# Refining a nanobody against a DUF4174 protein

One glutamate on a strand of the target, a DUF4174 domain-containing protein from Rhodobacterales, draws salt bridges from both CDR1 and CDR3, binding loops of the starting nanobody. Around it lie more glutamates, a hydrophobic patch and the end of a helix. Every structure and every shift in binding described here is a computational prediction, unconfirmed by experiment.

Target sequence: MRGMMRTVMAAGLVLAAQGARAEPEPDLAALRWQARPLLVFAQGASDPRYVAQMAQLSEAGGALRARDMVLFGDAAPERQGALRARFAPEGFLLVLIGKDGGVKLATEEVTPNEALFALVDAMPMRRREMRQQE

Starting nanobody: QVQLVESGGALVQPGGSLRLSCAASGFIDGIVVMRWYRQAPGKEREWVAGIDYGKDSKSYEDSVEGRFTISRDDARNTVYLQMNSLKPEDTAVYYCAAKVIVNGVGIAKYWGQGTQVTVSS

Numbering runs sequentially along each chain, with no antibody scheme. At the start, binder Arg35 and Lys99 pair with that glutamate, target Glu108, while binder Lys99 and Lys109 pair with target Glu90. CDR2 lies along target Thr107 to Val110, and CDR3 also reaches target Arg86, Phe87 and Val103. Every swap is made in the binder, and each round is compared with its parent, the best design so far.

1. I101F is predicted to bind far more loosely than the parent. Binder Ile101, in CDR3, rests against target Val103, and phenylalanine does too. However, the backbone hydrogen bonds from binder Gly104 to target Val103 and from binder Val105 to target Arg86 disappear, as does binder Val33's contact with target Glu108. The larger ring may push the loop out of position. Isoleucine stays.

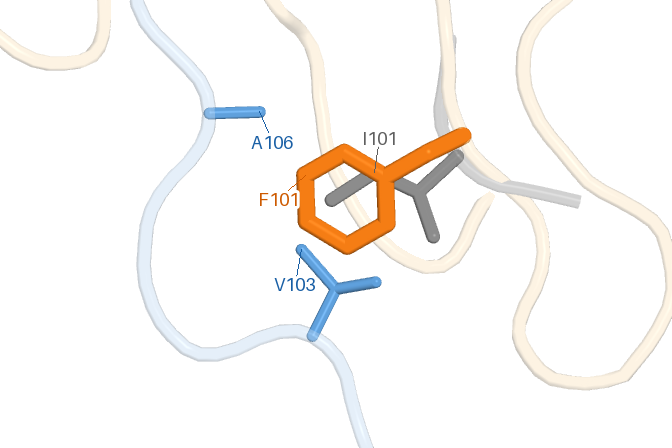
I101F beside target Val103 and Ala106, with the old side chain in gray, the new one in orange and target residues in blue. Only one of the repeated predictions is pictured each time, with dashes for its possible hydrogen bonds; a bond that most other predictions lack is treated as absent in the text.

2. The R35N variant is expected to bind much less tightly than the parent. Binder Arg35, in CDR1, forms a salt bridge with target Glu108, whereas the variant cannot be placed reliably on the target. Asparagine is neutral and shorter, so it probably lacks both the charge and the reach for that pairing. Arginine is kept.

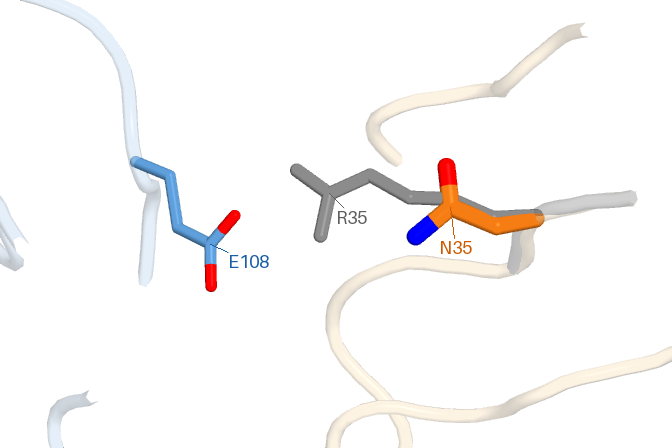
R35N overlaid on the parent's pose, with target Glu108.

3. In silico, V32L/G106E should lower affinity sharply. In the parent, CDR1 Val32 sits against target Ala106, and CDR3 Gly106 only grazes target Arg86 and Phe87. The variant has no dependable binding geometry. Leucine might crowd a close fit, or glutamate might bring charge too near the aromatic ring, but the effects cannot be separated. Both swaps are dropped.

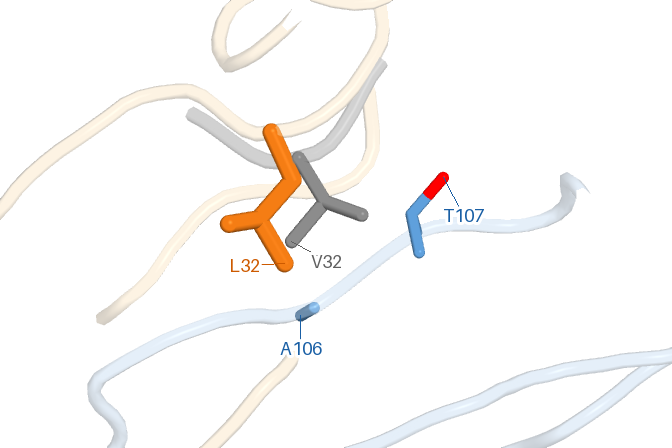
V32L overlaid on the parent's pose, with target Ala106 and Thr107.

4. V105Y/G106L is probably indistinguishable from the parent in predicted binding. In CDR3, Tyr105 keeps valine's backbone hydrogen bond to target Arg86, and both new side chains now lean on that arginine. Its long hydrocarbon stem offers a reasonable packing surface, yet the added contact brings no apparent gain. The parent is unchanged.

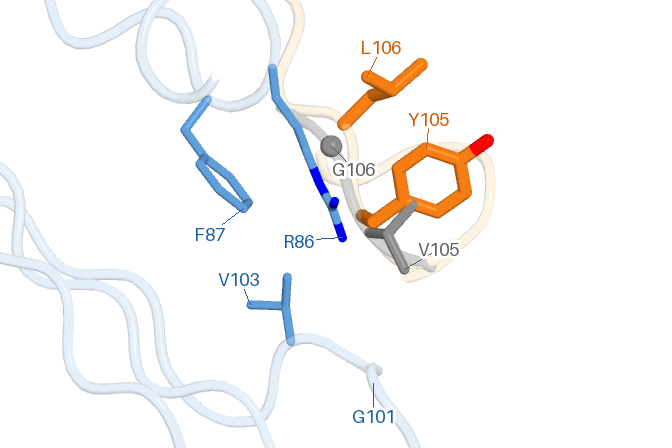
V105Y/G106L with target Arg86, Phe87, Gly101 and Val103.

5. The G106P variant is modelled as binding far less tightly than the parent. Binder Gly106 skims target Arg86 and Phe87, and with proline there, no convincing complex emerges. Proline restricts the backbone, which may prevent the flanking binder residues, Val105 and Ile107, from hydrogen bonding to target Arg86. The swap is discarded.

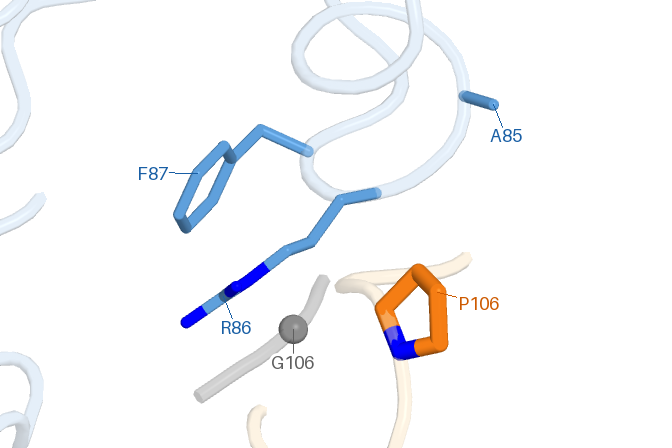
G106P overlaid on the parent's pose, with target Ala85, Arg86 and Phe87.

6. By computation, K55G should raise affinity. Binder Lys55, in CDR2, lies against target Glu109 and hydrogen bonds to the backbone of target Val110, while glycine only brushes target Thr107 and Glu109. Losing contacts does not explain an improvement. Perhaps the loop turns more easily, or pinning down a flexible lysine costs more than its contacts repay. K55G becomes the parent.

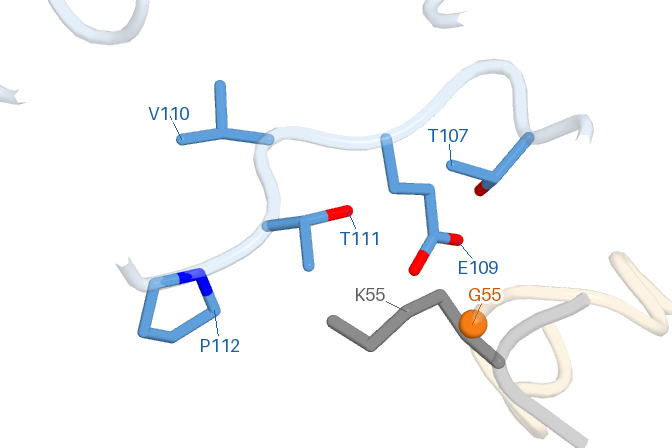
K55G with target Thr107, Glu109, Val110, Thr111 and Pro112.

7. G55Y is predicted to be looser than the new parent. Tyrosine reaches target Thr111, where glycine makes only glancing contact with target Thr107 and Glu109. Both lysine and tyrosine touch more of the target than glycine and fare worse, suggesting that this turn prefers a small residue. Glycine remains.

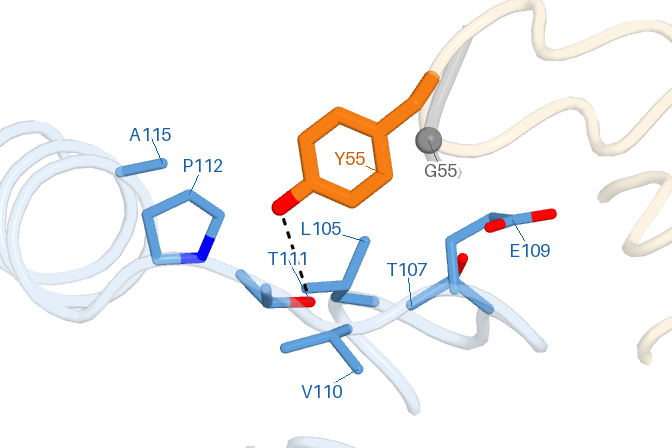
G55Y with nearby target residues, including Thr107, Glu109 and Thr111.

8. The G54E/G104S variant is expected to bind much less tightly than the parent. CDR2 Gly54 hovers by target Leu105, Ala106 and Thr107, and CDR3 Gly104 shares a backbone hydrogen bond with target Val103. The variant's placement is too uncertain to reveal new contacts. Glutamate may be a poor match for a partly hydrophobic patch on an acidic site, although serine could also contribute. Neither swap is retained.

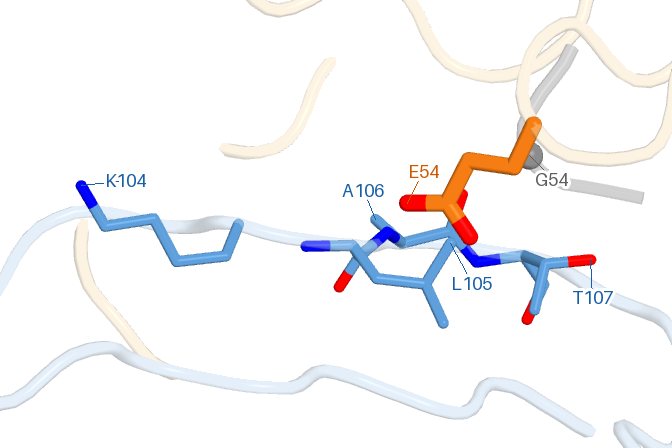
G54E overlaid on the parent's pose, with target Lys104, Leu105, Ala106 and Thr107.

9. In silico, G106S should increase affinity. Serine settles against target Arg86, which glycine hardly reaches. A small polar side chain plausibly suits this spot, adding contact without proline's backbone constraint. Contact may not be the whole explanation, since leucine also meets that arginine in round 4, alongside V105Y, with no net gain. G106S joins K55G in the parent.

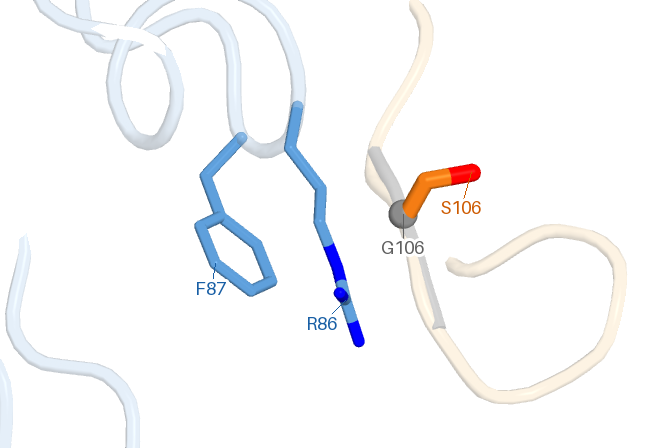
G106S with target Arg86 and Phe87.

10. K109Y comes out far looser than the parent in the prediction. Binder Lys109, in CDR3, lies along target Glu90 and forms a salt bridge with it. With tyrosine, the nanobody finds no well-defined position. A ring can supply packing but has no positive charge, so the missing ion pair is the likely cause. Lysine stays.

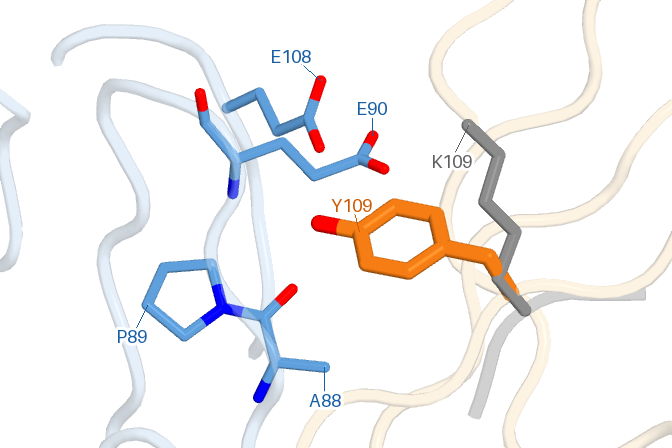
K109Y overlaid on the parent's pose, with target Ala88, Pro89, Glu90 and Glu108.

11. The M34V/K99R variant is computed to bind about as tightly as the parent. CDR1 position 34 makes no consistent target contact with either side chain. In CDR3, Arg99 preserves lysine's salt bridges to target Glu90 and Glu108 and adds hydrogen bonds to the backbone of target Phe87 and Ala88. Meanwhile, binder Val33 loses touch with target Glu108. Either basic residue seems able to span the glutamates, and neither swap is carried forward.

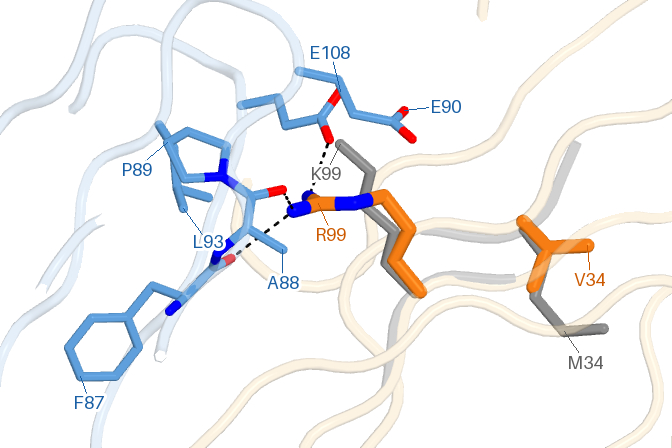
M34V/K99R with target Phe87, Ala88, Pro89, Glu90, Leu93 and Glu108.

12. R35N, now made on the parent carrying K55G/G106S, should again reduce computed affinity steeply. Removing the arginine that pairs with target Glu108 once more leaves no trustworthy model of the complex. The gains in CDR2 and CDR3 apparently cannot make up for that loss, so binder Arg35 is kept.

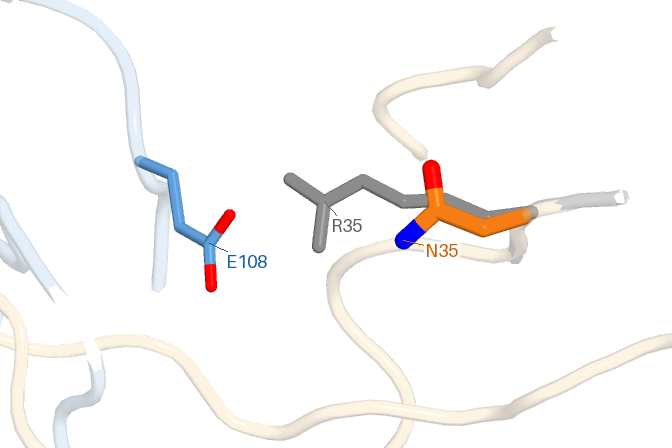
R35N overlaid on the current parent's pose, with target Glu108.

13. G104R is probably level with the parent in predicted binding. The backbone hydrogen bond to target Val103 survives, and arginine adds a salt bridge to target Asp100. It also approaches the positive charge of target Lys104, while packing is lost between binder Ser106 and target Arg86 and between binder Lys109 and target Glu90. These gains and costs may cancel. Glycine stays.

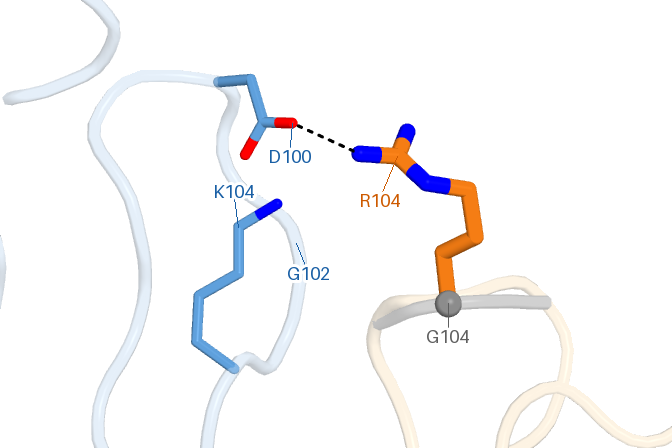
G104R with target Asp100, Gly102 and Lys104.

14. The D52L/S57N variant is predicted to bind far less tightly than the parent. CDR2 Asp52 hydrogen bonds to target Thr107 and the backbone of target Glu108, despite the nearby negative charges of target Glu108 and Glu109. Leucine keeps only the packing against target Glu109. Binder Asn57 retains serine's hydrogen bond to that glutamate and also rests against it. Elsewhere, binder Val33 and Lys99 lose packing, though Lys99 gains a hydrogen bond to the backbone of target Ala88. Aspartate's lost hydrogen bonds are a plausible cause, but neither swap is tested alone. Both are dropped.

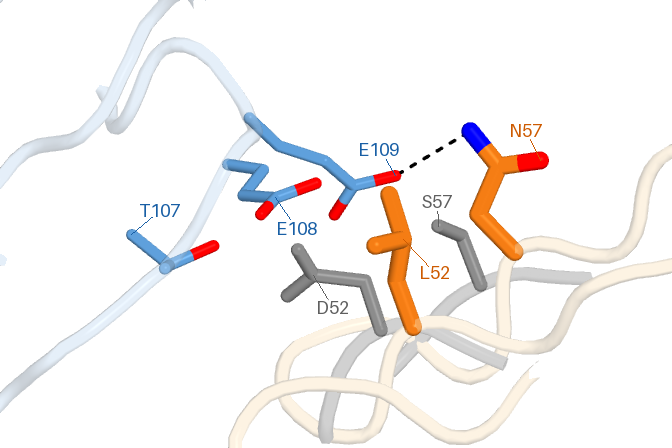
D52L/S57N with target Thr107, Glu108 and Glu109.

15. In the model, G54Y/G55A should raise affinity. Where binder Gly54 scarcely meets the surface, tyrosine lies across target Leu105, Thr107 and Thr111. Binder Ala55 trades a backbone hydrogen bond to target Thr107, which glycine makes in this parent, for packing against target Glu109. Binder Asp52 is no longer close to target Glu108's charge, and binder Lys99 exchanges packing against target Glu90 for a hydrogen bond to the backbone of target Ala88. Covering leucine and threonine methyl groups with a ring is likely favorable, but the credit belongs to the pair. Both enter the parent.

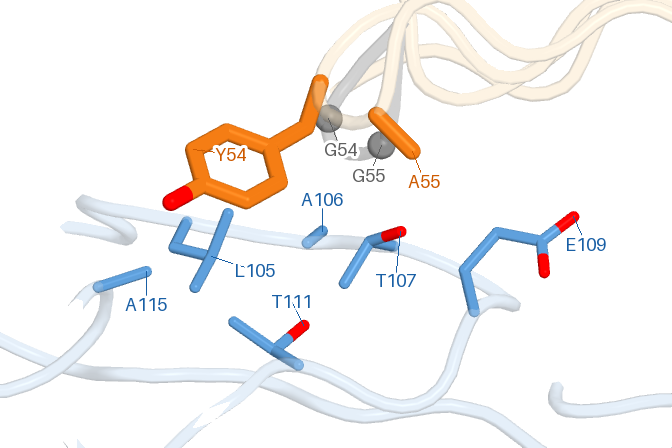
G54Y/G55A with target Leu105, Ala106, Thr107, Glu109, Thr111 and Ala115.

16. Y54F is expected to bind much like the parent. Phenylalanine covers the same target residues, Leu105, Thr107 and Thr111, and binder Lys99 regains its packing against target Glu90. Because the swap removes only a hydroxyl, it suggests that whatever tyrosine contributes comes mainly from its ring. Tyrosine is retained.

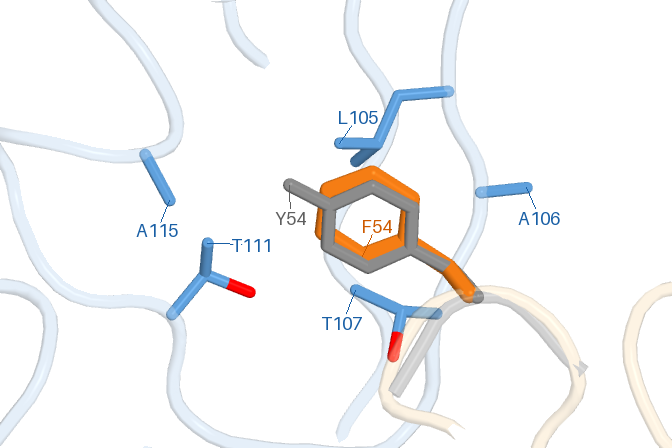
Y54F with target Leu105, Ala106, Thr107, Thr111 and Ala115.

17. The I107L variant is modelled as binding about as tightly as the parent. Both isomers, at this CDR3 position, share a backbone hydrogen bond with target Arg86 and press against target Phe87. Leucine additionally reaches target Leu93 and Ala106, without evident benefit. This hydrophobic patch seems to accept either shape, and isoleucine stays.

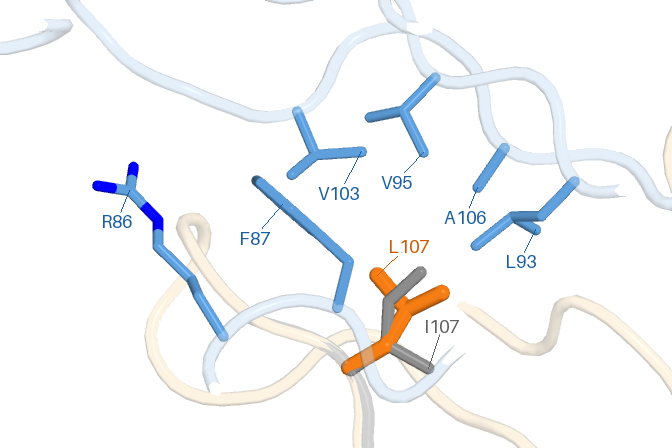
I107L with target Arg86, Phe87, Leu93, Val95, Val103 and Ala106.

18. In silico, Y54G/S106G should lower affinity. Returning both binder positions to glycine removes the ring from target Leu105, Thr107 and Thr111 and the serine from target Arg86, leaving only faint contacts. Binder Lys99 recovers packing against target Glu90 but loses its hydrogen bond to target Ala88. The result agrees with rounds 9 and 15, although it cannot divide the loss between the swaps. The parent stands.

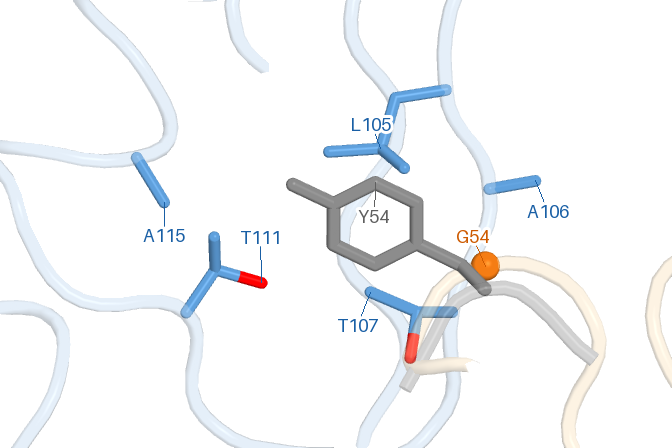
Y54G with target Leu105, Ala106, Thr107, Thr111 and Ala115.

The best design overall comes from round 15 and differs from the start by G54Y/K55A/G106S. It is predicted to bind far more tightly than the starting nanobody, and its interface is modelled with confidence.

Final nanobody: QVQLVESGGALVQPGGSLRLSCAASGFIDGIVVMRWYRQAPGKEREWVAGIDYYADSKSYEDSVEGRFTISRDDARNTVYLQMNSLKPEDTAVYYCAAKVIVNGVSIAKYWGQGTQVTVSS

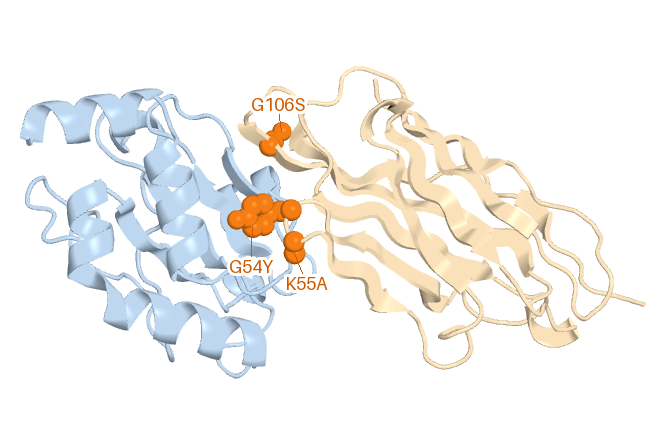
The whole final complex, with the target in pale blue, the binder in pale orange and the side chains changed from the start as orange spheres.

For this target, the predictions favor positive charges facing its Glu90 and Glu108, supplied by binder Arg35, Lys99 and Lys109. Arginine also appears acceptable at binder position 99. In CDR2, they favor keeping polar Asp52 and Ser57 to hydrogen bond along target Thr107 to Glu109. Between those binder residues, the preferred combination is an aromatic ring at 54, over target Leu105, Thr107 and Thr111, and a small residue at 55.

In CDR3, the predictions favor a loop that preserves its backbone hydrogen bonds to target Arg86 and Val103. That goes with isoleucine at binder position 101, serine at 106, and isoleucine or leucine at 107 against target Phe87.

They argue against neutral replacements such as R35N and K109Y, a ring at binder position 101, bulk at 55 and proline at 106. V32L/G106E, G54E/G104S and D52L/S57N are disfavored as pairs, with individual responsibility unresolved. Extra contacts alone are an unreliable guide here, because several swaps add them while leaving predicted affinity unchanged or lower.